Designing a minibinder for an ACT domain-containing protein

The surface this binder covers is a face of beta strands, largely hydrophobic with charged residues around its rim. It belongs to an ACT domain-containing protein from Candidatus Verstraetearchaeota, and the sequence shown may be just one domain of that protein. Every structure and binding effect described here is computed, not measured.

Target sequence: MHFLDNGLWHLVEDVADKYVVIIAIGPDRSGLIAEITSVIADFGCNIEDMDQVVMHGIFILSLLVNISPDVSVLEKMRTKLQYRCHELGLEVTFYYAGTK

Starting binder, 93 residues: NNLTKEEKALLAVIIGIFYSPKEGEGMEKIYKIVFQSSSPEEIAKVFRFGVELSPPEERQKHFNILLEKLKKFLPEEEVKETEKLMIEVLKEQ

In silico complex, binder last:
């Protein structure tokens, strides 16, 4: 496959940061942002932006997380965050850049 | 009509746009990533739930705000398809 030889795919990956969008939803209570962000911080990932909305007692958190330089931490972070969010009564969904 | 986990996440983003649309590179990446991961049918289905939560007098405004974001982040053909479905949702109101 000449793409492997030319490294075009690898050049795109090396130049661009890797992002995941994390959406957490559930009944609102105090401390939910801190609980979620502390898990992400434990893996050394940068939270580049966030948005919080509370509507009718429902907590909604949207996070833009930079998982460069080590994309391999994503699966461990996702697993721990899914577990932690479940304990908190939250559903959590992950979106990758450029995936459908 | 229950929503899947992914549909609930899309609804959360769309509700945020209706009531507190954000600007800036980070929020635009969030919108782009979420919308590019969503089909026209998913967006229209979720838009229906969003407008059902909206006061009737705000529904056209919410349509316009969402459409503006879709135009910014999706190819023209996907936007046209999605807009057509969203118009049908408004007609049902």
């Amino acid at each position: 496959m000449h793409f492997l030889d030319n490294g075009l795919w690898h050049l795109v990956e090396d130049v661009a940061d890797k992002y995941v969008v994390i959406i957490a939803i559930g009944p609102d209570r105090s401390g939910l942002i801190a609980e979620i962000t502390s898990v992400i911080a434990d893996f050394g990932c940068n939270i580049e932006d966030m948005d919080q909305v509370v509507m009718h007692g429902i907590f909604i958190l949207s996070l833009l997380v930079n998982i460069s330089p080590d994309v391999s931490v994503l699966e461990k972070m996702r697993t721990k965050l899914q577990y932690r969010c479940h304990e908190l009564g939250l559903e959590v969904t992950f979106y990758y850049a450029g995936t459908k | 009509n229950n929503l899947t986990k992914e549909e609930k996440a899309l609804l959360a983003v769309i509700i945020g746009i209706f009531y507190s649309p954000k600007e800036g590179e980070g929020m635009e990446k969030i919108y782009k990533i979420v919308f590019q991961s969503s089909s026209p049918e998913e967006i229209a289905k979720v838009f229906r739930f969003g407008v059902e939560l909206s006061p009737p007098e705000e529904r056209q405004k919410h349509f316009n705000i969402l459409l503006e974001k879709l135009k910014k982040f999706l190819p023209e053909e996907e936007v046209k398809e999605t807009e057509k479905l969203m118009i049908e949702v408004l007609k049902e109101q």

The binder lays two helices across the strands. Helix 1 meets target I23, I25, M55 and I60, while helix 2 meets target V21, L64 and Y95. Each step alters the running best, initially the starting design, and is compared with it.

1. Problem: Binder G16, in helix 1, only grazes target V53. What follows from G to W at position 16? Solution: The variant comes out far behind in the prediction and is dropped. No reliable complex is modelled, so there are no new contacts to inspect. Tryptophan may be too bulky to fit between helix and strands.

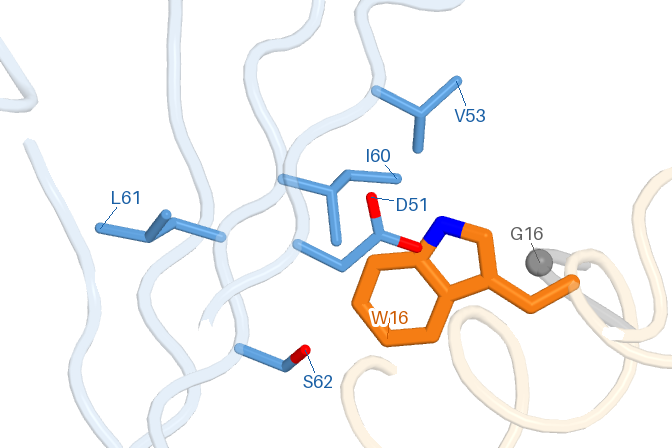
G to W at position 16 near target D51, V53 and I60, with the old side chain in gray, the new one in orange and target residues in blue. Dashes in these pictures mark polar contacts in a single prediction; the description keeps to bonds found in a majority of the models.

2. Problem: The same glycine offers target V53 no side chain to pack against. How does G to L at position 16 fare? Solution: Predicted affinity increases, and this becomes the running best. L16 rests against target D51, Q52, V53 and I60. Binder S20 gains a hydrogen bond to D51, although two salt bridges are lost elsewhere. Leucine probably fills an empty space without crowding it, and it also favors a helix more than glycine does.

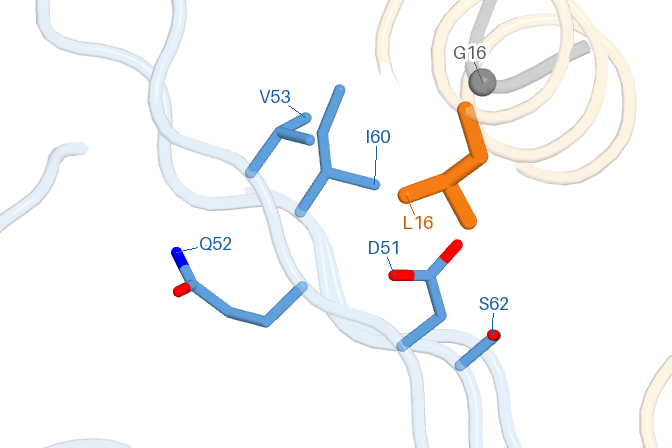
G to L at position 16, with target D51, Q52, V53 and I60.

3. Problem: Binder L16 now lies against target D51, Q52, V53 and I60. What does L to F at position 16 do? Solution: The substitution is expected to reduce affinity, so leucine stays. Phenylalanine keeps those partners and adds target L61 and S62, but binder A12 and I15 both lose target I60. The rigid ring may gain its own contacts by propping its neighbors away.

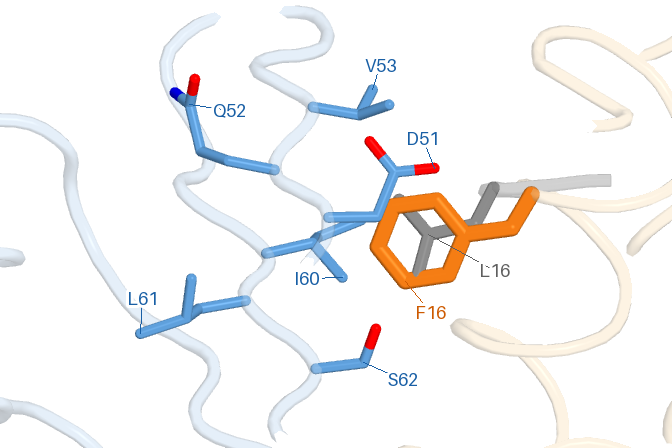
L to F at position 16, with target D51, V53, I60, L61 and S62.

4. Problem: One helical turn earlier, binder A12 sits against target I60. What is the effect of A to Q at position 12? Solution: Predicted affinity decreases sharply, and alanine is kept. The model finds no dependable placement for the binder. A longer, polar side chain plausibly suits this close, hydrophobic contact poorly.

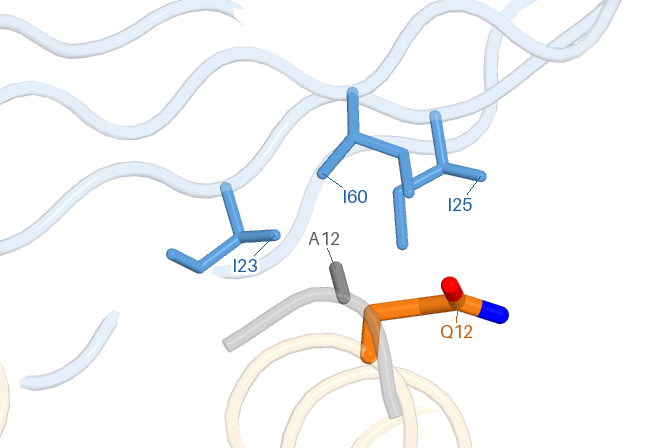
A to Q at position 12, with target I23, I25 and I60.

5. Problem: In helix 2, binder S37 leans on target Y95. How does S to N at position 37 compare? Solution: It comes out behind in the prediction and is set aside. Asparagine still touches Y95 and adds no partner, while binder L53 loses its contact with target M55. The local contacts do not explain the decline.

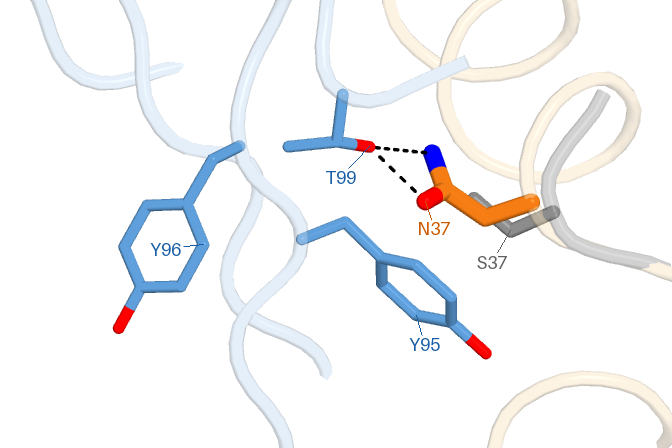
S to N at position 37, with target Y95, Y96 and T99.

6. Problem: Binder A12 touches target I60, and binder L16 touches target D51, Q52, V53 and I60. What happens with A to R at position 12 plus L to V at position 16? Solution: The pair is expected to reduce affinity greatly and is discarded. No convincing complex emerges. Arginine brings bulk and charge to a hydrophobic patch, while valine is shorter than leucine and less comfortable in a helix. Either or both could be responsible.

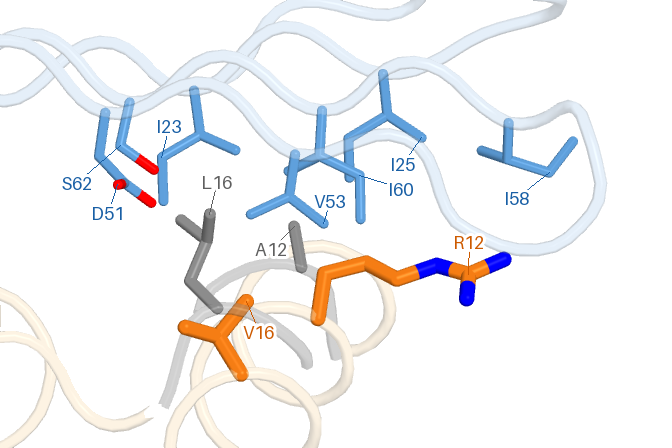
A to R at position 12 and L to V at position 16, with target I23, I25, V53 and I60.

7. Problem: Binder F35, in helix 2, makes no lasting contact with the target. What comes of F to L at position 35? Solution: The variant comes out far ahead in the prediction and becomes the running best. Leucine also stays clear of the target, and binder K22 loses its contacts with target D49, M50 and D51. The interface contacts therefore cannot explain the gain. Better packing within the binder is one possibility.

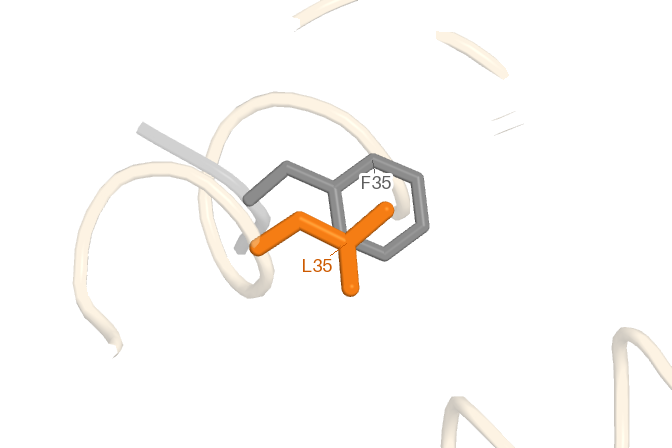
F to L at position 35, with no target residue near enough to be drawn.

8. Problem: Binder S20, in the loop after helix 1, hydrogen-bonds to target D51, and binder S37 touches target Y95. What results from S to A at position 20 with S to N at position 37? Solution: Predicted affinity decreases steeply, and neither substitution is kept. Alanine has no hydroxyl and merely brushes D51. Asparagine retains Y95 and adds hydrogen bonds to target T99 and K100. Losing the D51 bond may matter, but asparagine was also unfavorable alone, so the cost cannot be assigned to position 20.

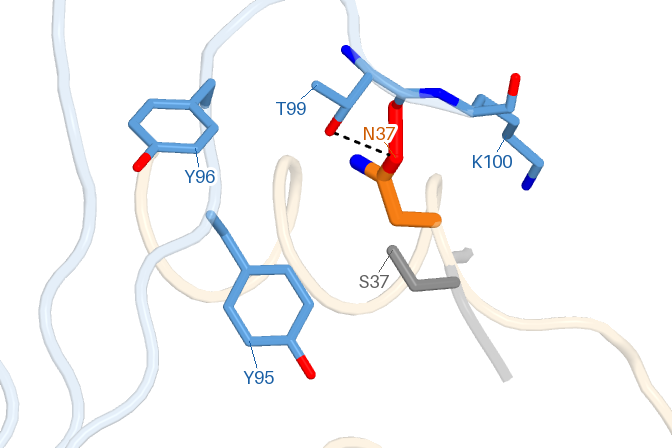
S to N at position 37, with target Y95, T99 and K100.

9. Problem: In helix 1, binder A9 lies against target I23, T93 and Y95, and binder A12 against target I25 and I60. How does the design respond to A to F at position 9 and A to W at position 12? Solution: It comes out far behind in the prediction, and both alanines stay. The binder has no trustworthy modelled position. These methyl groups probably let the helix lie close to the strands, leaving too little room for two aromatic side chains.

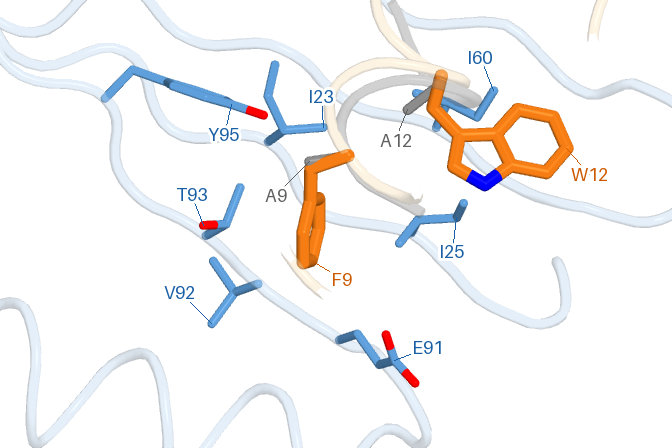
A to F at position 9 and A to W at position 12, with target I23, I25, I60, T93 and Y95.

10. Problem: Binder E6 and L10, both in helix 1, each skim target Y95. What about E to M at position 6 with L to K at position 10? Solution: Together they are expected to reduce affinity substantially, and they are not carried forward. Methionine settles against target T93 and Y95, while lysine still only skims Y95. Binder K5 loses its packing against target E91 and T93. That loss could contribute, as could charging a hydrophobic position, but the two substitutions are not tested separately.

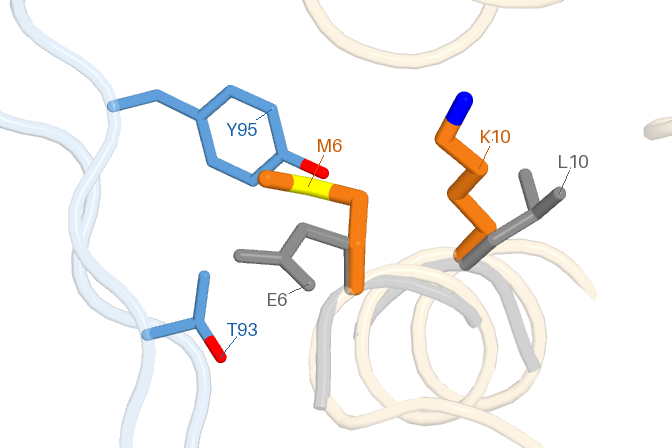
E to M at position 6 and L to K at position 10, with target T93 and Y95.

11. Problem: Neither binder S38, in the loop after helix 2, nor binder K61, in helix 4, touches the target consistently. What follows from S to L at position 38 and K to R at position 61? Solution: The pair is expected to enhance affinity and joins the running best. L38 lightly touches target Y95 and T99, R61 makes no persistent contact, and the binder shifts on the target. Binder L11 now meets target I25, binder I15 meets target V53, and binder K22 regains a salt bridge to target D49. The binder's polar links from K5 to target V92 and from K8 to target E91 disappear. The new seating may improve hydrophobic packing, though neither substitution can be credited alone.

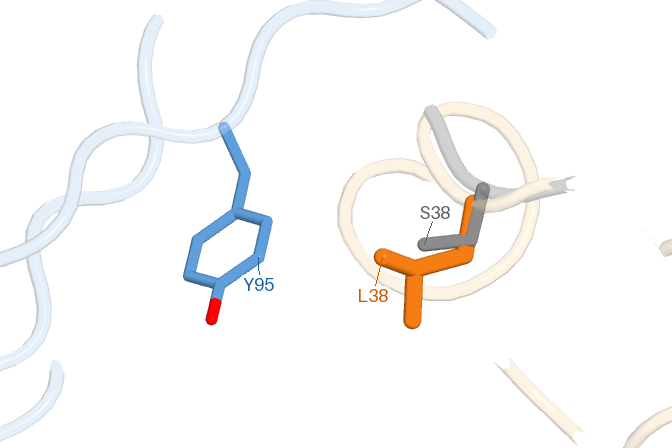
S to L at position 38 near target Y95, with the old binder laid onto the new pose.

12. Problem: Binder K8, in helix 1, rests against target E91. What does K to R at position 8 bring? Solution: Predicted affinity decreases markedly, so lysine remains. Arginine forms a salt bridge with E91, but binder L11 and A12 lose target I25, and binder I15 loses target V53. The helix seems to trade hydrophobic packing for a charge pair at the rim, where water can weaken such an attraction.

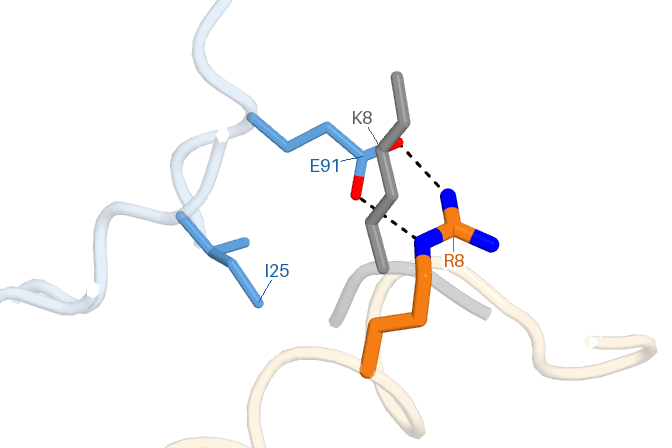
K to R at position 8, with target I25 and E91.

13. Problem: In the shifted pose, binder L16 only lightly touches target I23, D51 and S62. How does L to Y at position 16 fare? Solution: It comes out far behind in the prediction, with no credible complex, and leucine is retained. Together with tryptophan and phenylalanine, this suggests that aromatic rings fit the site poorly, even when leucine's contacts look loose.

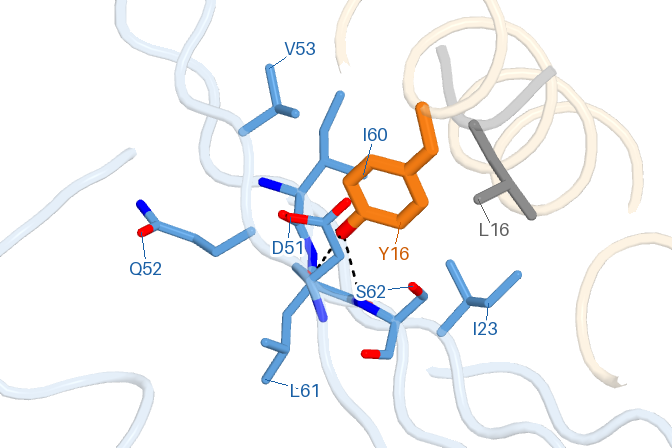
L to Y at position 16, with target I23, D51, V53, I60 and S62.

14. Problem: Binder E78, in helix 5, forms a salt bridge with target K100. What is the effect of E to R at position 78? Solution: A large drop in affinity is predicted, and glutamate stays. The model cannot place the binder with confidence. Repulsion from K100 is a plausible cause, but perhaps not the only one, since step 2 improved while losing this bridge.

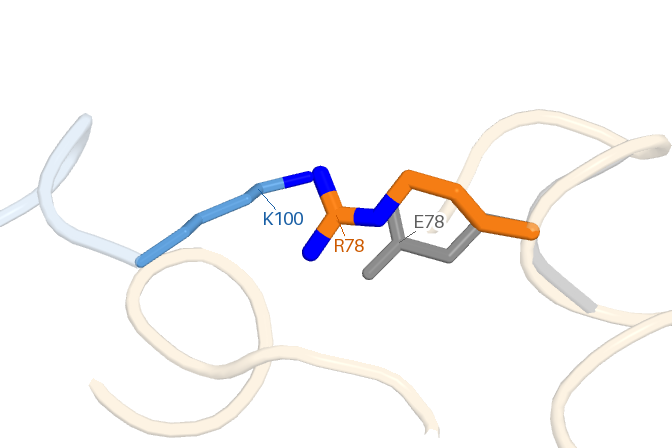
E to R at position 78 near target K100, with the variant laid onto the earlier design's pose.

15. Problem: Binder S37 still leans on target Y95. How does S to N at position 37 compare in the present running best? Solution: It is expected to reduce affinity considerably and is dropped. Asparagine keeps Y95 and hydrogen-bonds to the backbone of target Y96, while binder I33 loses target Y19. Added bonds again bring no net benefit, perhaps because asparagine sits less well in this helix.

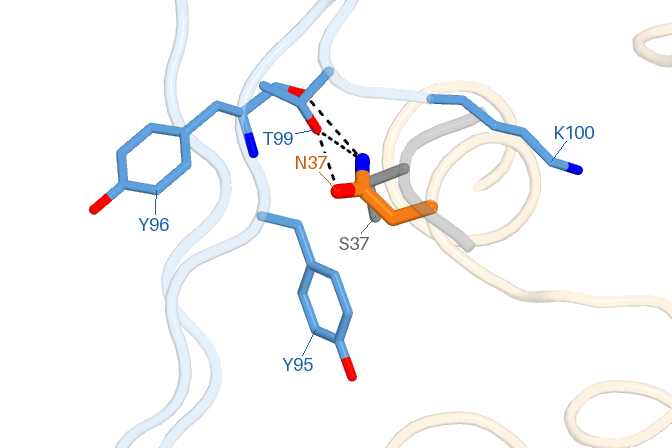
S to N at position 37, with target Y95, Y96, T99 and K100.

16. Problem: Binder A12 lies against target I25, and binder S37 against target Y95. What results from A to Q at position 12 with S to T at position 37? Solution: The variant comes out far behind in the prediction, leaving the running best unchanged. Glutamine touches target I23 and I25 and hydrogen-bonds to T93 and Y95. Threonine keeps Y95 and bonds to the backbone of target Y96, while binder K8 loses target E91. Burying a polar amide may cost more than its bonds repay, consistent with step 4, but threonine's share is unknown.

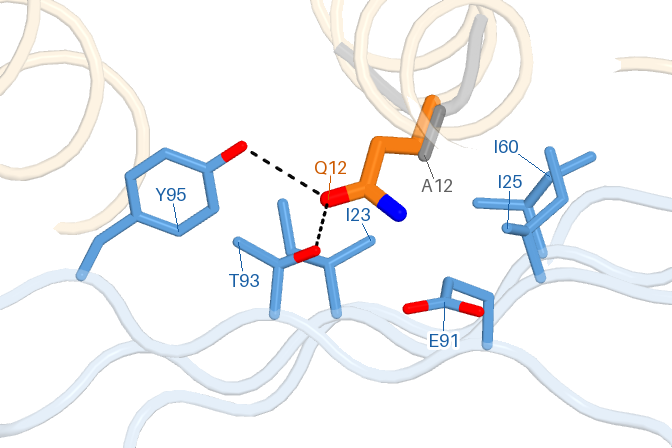
A to Q at position 12, with target I23, I25, T93 and Y95.

The best design overall comes from step 11. It carries G to L at position 16, F to L at position 35, S to L at position 38 and K to R at position 61. It comes out far ahead of the start in the prediction, with a confidently modelled interface.

Final binder: NNLTKEEKALLAVIILIFYSPKEGEGMEKIYKIVLQSLSPEEIAKVFRFGVELSPPEERQRHFNILLEKLKKFLPEEEVKETEKLMIEVLKEQ

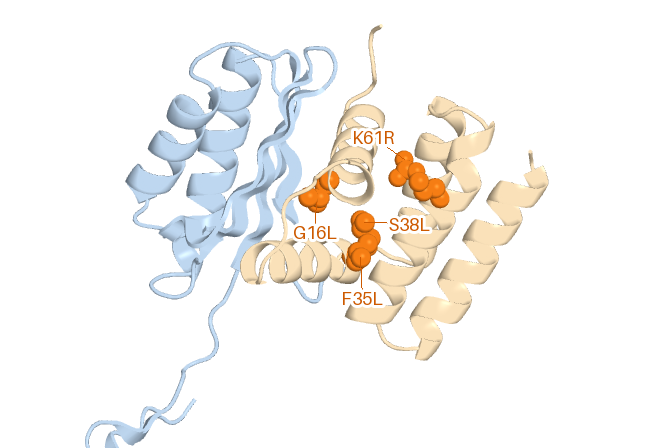
The whole final complex, with the target in pale blue, the binder in pale orange and side chains that differ from the start as orange spheres.

For this target, the predictions favor two helices lying close against the strands. In helix 1, hydrophobic L11, A12 and I15, together with Y19, cover target I25, V53, M55 and I60. In helix 2, K29, I30, I33 and V34 cover target Y19, V21, L64 and Y95. Around them, binder S20 offers a hydroxyl to target D51, K22 a positive charge to target D49, and E78 a negative charge to target K100. Many of these positions were never varied, so their roles rest on modelled contacts alone.

Among the binder positions tested, the predictions favor alanine at 12, leucine at 16, lysine at 8 and serine at 37. Leucine at 35 helps without touching the target, and leucine at 38 with arginine at 61 helps as a pair. They disfavor aromatic rings at 16, larger side chains at 12, arginine at 8 or 78, and asparagine at 37. Here, an extra hydrogen bond or salt bridge appears to be a poor exchange for close hydrophobic packing.